The target is small ribosomal subunit protein cS23 from Euglena stellata, or possibly one domain of it. The site considered here is mostly helical, with contributions from a strand and loops, and it mixes aromatic side chains with polar and charged ones.

Target sequence: MSSFILKFLWLEKSVAVGLDQKIGDRTTPVTEFFFWPQHDAWEEMKNFLEDKSWIDQSEVVILLNQITEVINYWQEKTELQKRDISHLTEKFPNVVFVGFD

The binder is a nanobody, which starts as: EVQLLESGGGLVQPGGSLRLSCAASGFTFSNYIMSWVRQAPGKGPEWVSGIGGGGSSTYYADSVKGRFTISRDNSKNTLYLQMNSLRAEDTAVYYCARTRLGFGGPYVSVDYRGQGTLVTVSS

Residues are numbered sequentially along each chain, not by an antibody scheme. All structures and binding effects here are computed, and only experiments could confirm them.

The first candidate, I33G in the binder's CDR1 loop, is predicted to bind worse than the start. Neither design can be placed reliably on the target, so no contact explains the difference.

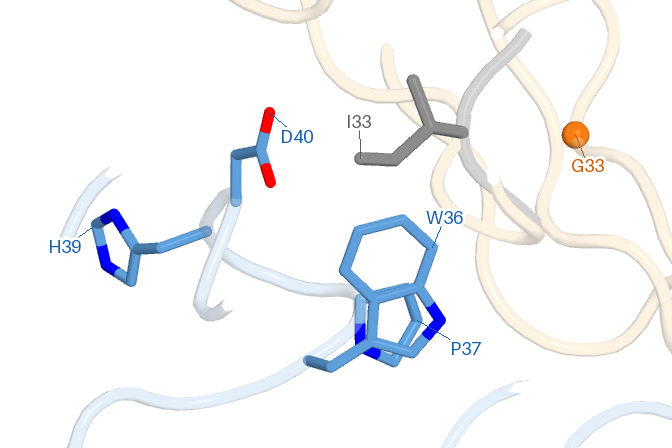
I33G, with the old side chain in gray, the new residue in orange and target W36, P37, H39 and D40 in blue. Dashes in these pictures mark polar contacts in a single prediction; some don't hold up in repeat predictions, and the text doesn't count them.

I33Y together with P106Y in CDR3 scores above the start. The model now settles on a binding position, with binder Y33 grazing target W36 and binder Y106 grazing target W42. These contacts are faint, and neither mutation can be credited alone. Both are carried forward.

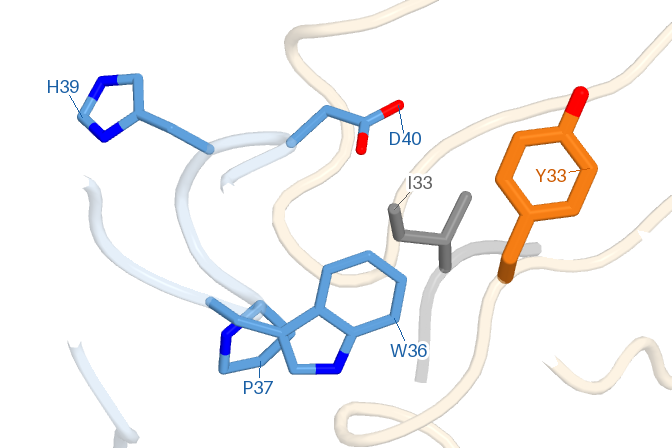
I33Y beside target W36, P37, H39 and D40.

Combining G102S, G105S and the reversion Y106P is predicted to be very damaging. In the best design so far, the binder's G102 backbone hydrogen-bonds to target T68, and its G105 lies lightly against target W42, V61 and N65. The candidate has no reliable placement. Replacing glycines and restoring proline may restrict the shapes CDR3 can adopt.

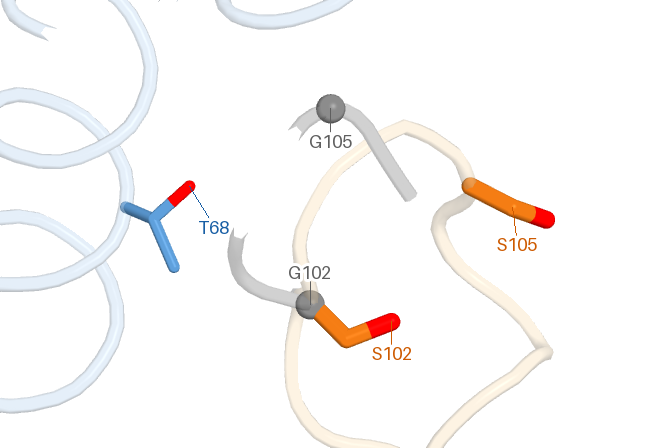
G102S and G105S, shown with target T68.

G102S paired with Y107D is predicted to bind more weakly than the best design so far. Serine keeps the backbone bond to target T68. Binder Y107, however, hydrogen-bonds to target D40 and rests against D40, W42 and E43, whereas aspartate only brushes W42. Trading the ring for a negative charge beside acidic residues is a plausible cause, although contacts also shift in CDR1 and CDR2.

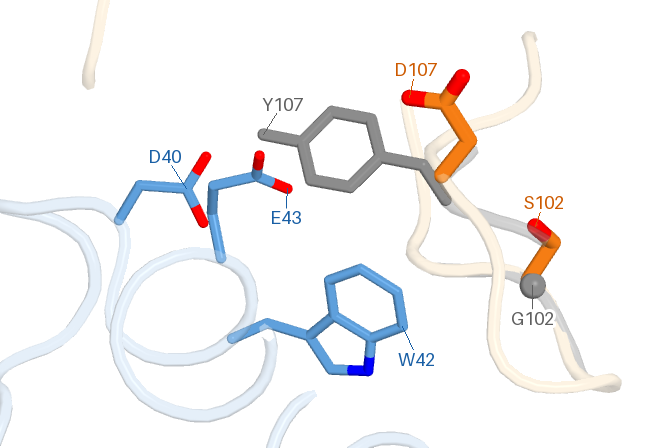
Y107D and G102S, with target D40, W42 and E43.

A candidate carrying Y32R, Y33I and G102S is predicted to bind much more tightly, and it becomes the best design so far. The restored isoleucine sits against target W36, which tyrosine only grazed. Binder R32 lies against target Q75 as Y32 did, and binder S102 preserves the backbone bond to target T68. This comparison alone cannot divide the gain among the mutations.

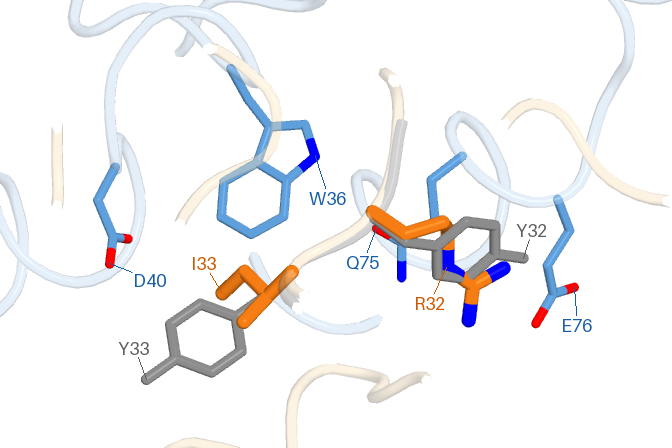
Y32R and Y33I, with target W36, D40, Q75 and E76.

N31E in CDR1 scores far below that design. The binder's asparagine nestles against target W74 and Q75, hydrogen-bonds to K82 and the Q75 backbone, and uses its own backbone to bond to W36. With glutamate, the binding position becomes uncertain. A longer, charged side chain that cannot donate hydrogen bonds probably fits this niche poorly.

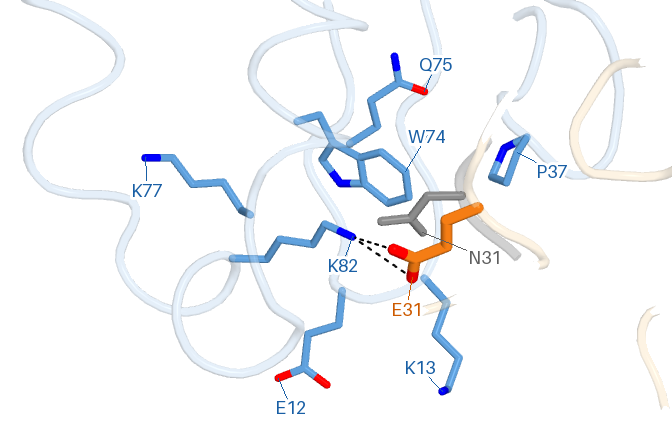
N31E among target residues including W74, Q75, K77 and K82.

Y59K in CDR2, made with G104S, is predicted to bind far worse than the best design so far. Binder position 59 exchanges a hydrogen bond to target D40 for a salt bridge to E43, while binder S57 takes up contact with D40. Binder position 104 loses its backbone bond to target N65, and binder N31 loses its bonds to target W36 and Q75. The new charge pair apparently cannot offset these losses, though either mutation could be responsible.

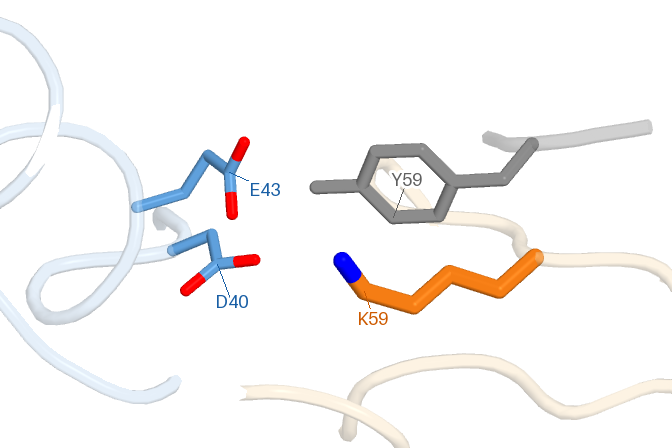
Y59K with target D40 and E43.

On its own, G104Y is predicted to be strongly damaging. The tyrosine keeps the backbone bond to target N65, lies against W42, K46, E50, V61 and L64, and hydrogen-bonds to E50 and Q57. These added contacts do not explain the result. Elsewhere, binder Y107 lets go of target D40 and binder N31 loses its packing against target Q75, so accommodating the ring may strain the loop or displace the binder.

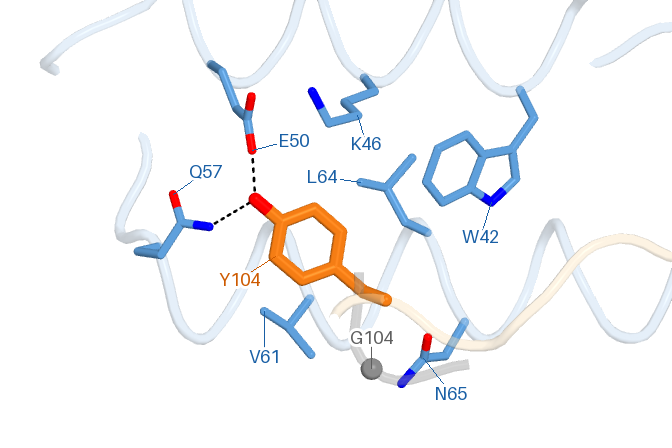
G104Y with target W42, K46, E50, Q57, V61, L64 and N65.

Together, R32Q, G52V and G105D score far below the best design so far. Beforehand, binder R32 rests on target Q75, binder G52 just reaches target P37, and binder G105 skims target W42, K46, V61 and N65. Afterwards, the model finds no dependable arrangement. Crowding at either glycine position or loss of the arginine could contribute.

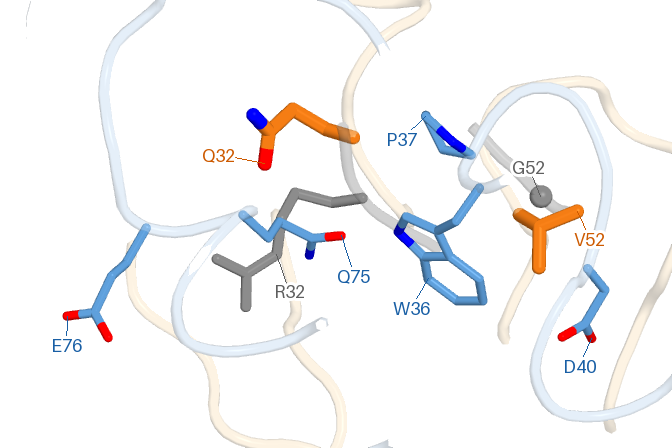
G52V and R32Q, with target W36, P37, D40, Q75 and E76.

The lone reversion R32Y is predicted to bind much more weakly, which suggests that arginine mattered in the earlier gain. Both side chains lie against target Q75. With tyrosine, though, binder N31, G54 and S56 lose their hydrogen bonds to target W36, P37 and Q38 respectively, even as CDR1 picks up other contacts. Arginine may help orient the binder through attraction to nearby target E76, although no salt bridge between them is modelled.

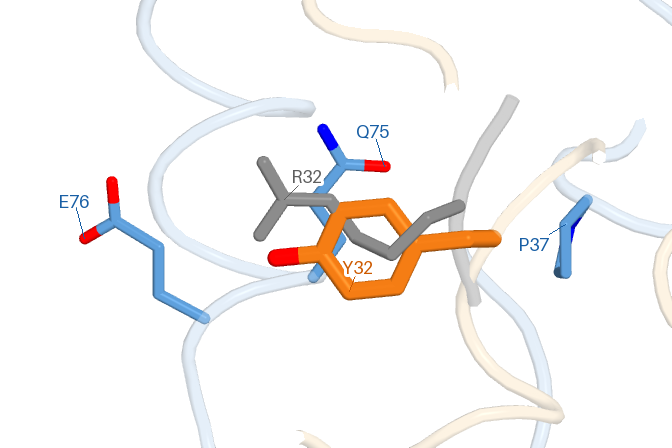
R32Y near target P37, Q75 and E76.

G52A in CDR2 is predicted to be advantageous, and it is carried forward. A glancing contact with target P37 gives way to an equally light one with D40, which explains little. The added methyl group may fill a small space or steady the loop, since alanine allows fewer backbone conformations than glycine.

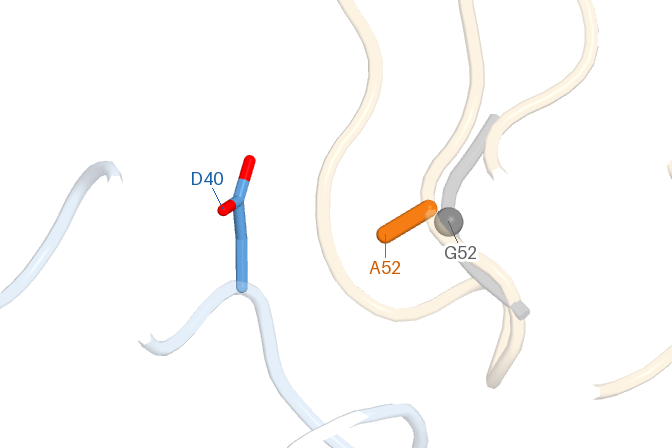
G52A beside target D40.

R32Q, now made alone, scores far below this updated design. Where the binder's arginine rested against target Q75, glutamine leaves the whole complex uncertain. Like tyrosine, glutamine can form hydrogen bonds but is neutral, which is consistent with a role for positive charge here.

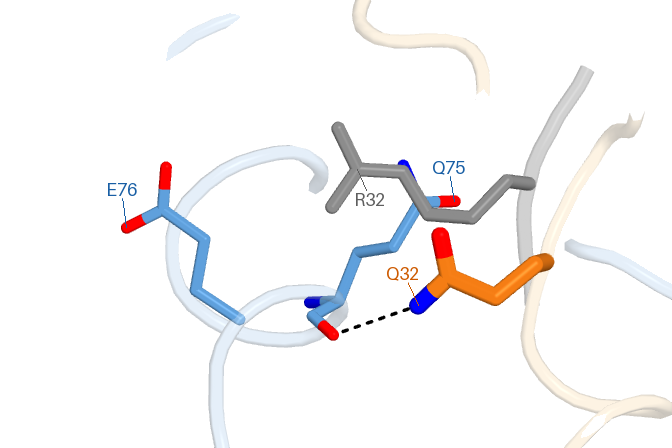
R32Q with target Q75 and E76.

The combination of R32H, T99N and Y106M is predicted to bind far worse than the best design so far. Histidine stays against target Q75 and adds hydrogen bonds to it, while binder positions 99 and 106 keep their faint contacts with target Q75 and W42. CDR1 gains further contacts, but CDR2 loses its hydrogen bonds to target P37, Q38 and D40. The resemblance to R32Y points toward the missing arginine, since histidine is shorter and mostly neutral, but the other mutations may share the blame.

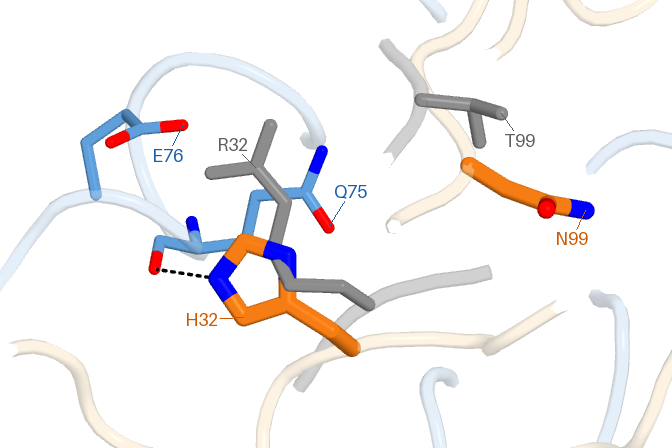
R32H and T99N, with target Q75 and E76.

With N31S, predicted binding is much weaker than for the best design so far. The binder's asparagine sits against target W74 and Q75 and bonds to the Q75 backbone, whereas the serine variant cannot be positioned with confidence. Serine may be too short to do the same job. Taken with N31E, this suggests that both the reach and the amide group of asparagine matter.

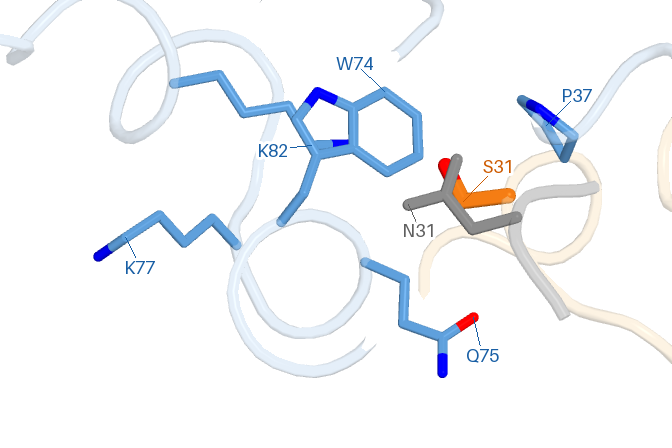
N31S with target P37, W74, Q75, K77 and K82.

The best design overall carries Y32R, G52A, G102S and P106Y. It has a confidently modelled interface and is predicted to bind far better than the start.

Its sequence is: EVQLLESGGGLVQPGGSLRLSCAASGFTFSNRIMSWVRQAPGKGPEWVSGIAGGGSSTYYADSVKGRFTISRDNSKNTLYLQMNSLRAEDTAVYYCARTRLSFGGYYVSVDYRGQGTLVTVSS

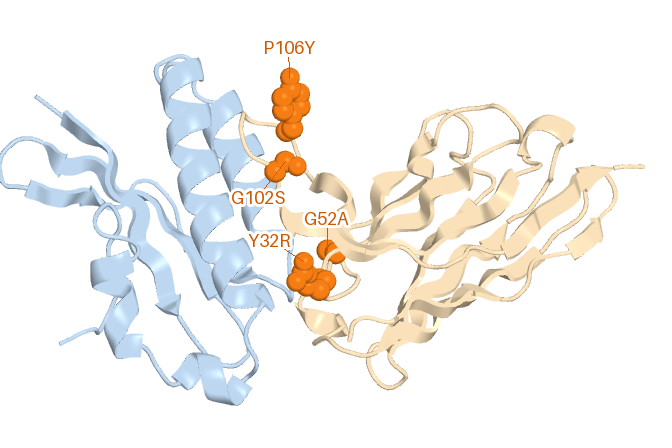
The final complex, with the target in pale blue, the binder in pale orange and side chains that differ from the start as orange spheres.

Against this target, the predictions favor a binder that engages through all three CDR loops. In CDR1, they favor asparagine at 31 against target W74 and Q75, arginine at 32 against Q75, and hydrophobic isoleucine at 33 against W36. In CDR2, a small alanine at 52 accompanies hydrogen bonds from binder G54 and S56 to the target backbone at P37 and Q38, and from binder Y59 to target D40.

In CDR3, binder R100 forms a salt bridge with target E76, binder L101 fits against target W36, W42, T68 and I71, and binder F103 covers target N65, T68 and E69. These positions are never mutated, so the case for a positive, an aliphatic and an aromatic side chain there rests on the modelled structure alone. Backbone bonds from binder S102 and G104 hold the loop to target T68 and N65, while the binder's Y107 ring meets target D40 and W42.

The predictions argue against replacing binder N31 or R32 and against a bulky residue at 104. Less certainly, because these mutations come only in combinations, they disfavor lysine at 59, aspartate at 107 and replacing glycine at 105. Overall, they favor keeping the existing hydrogen bonds to the target's W36 to D40 stretch over adding new contacts at their expense.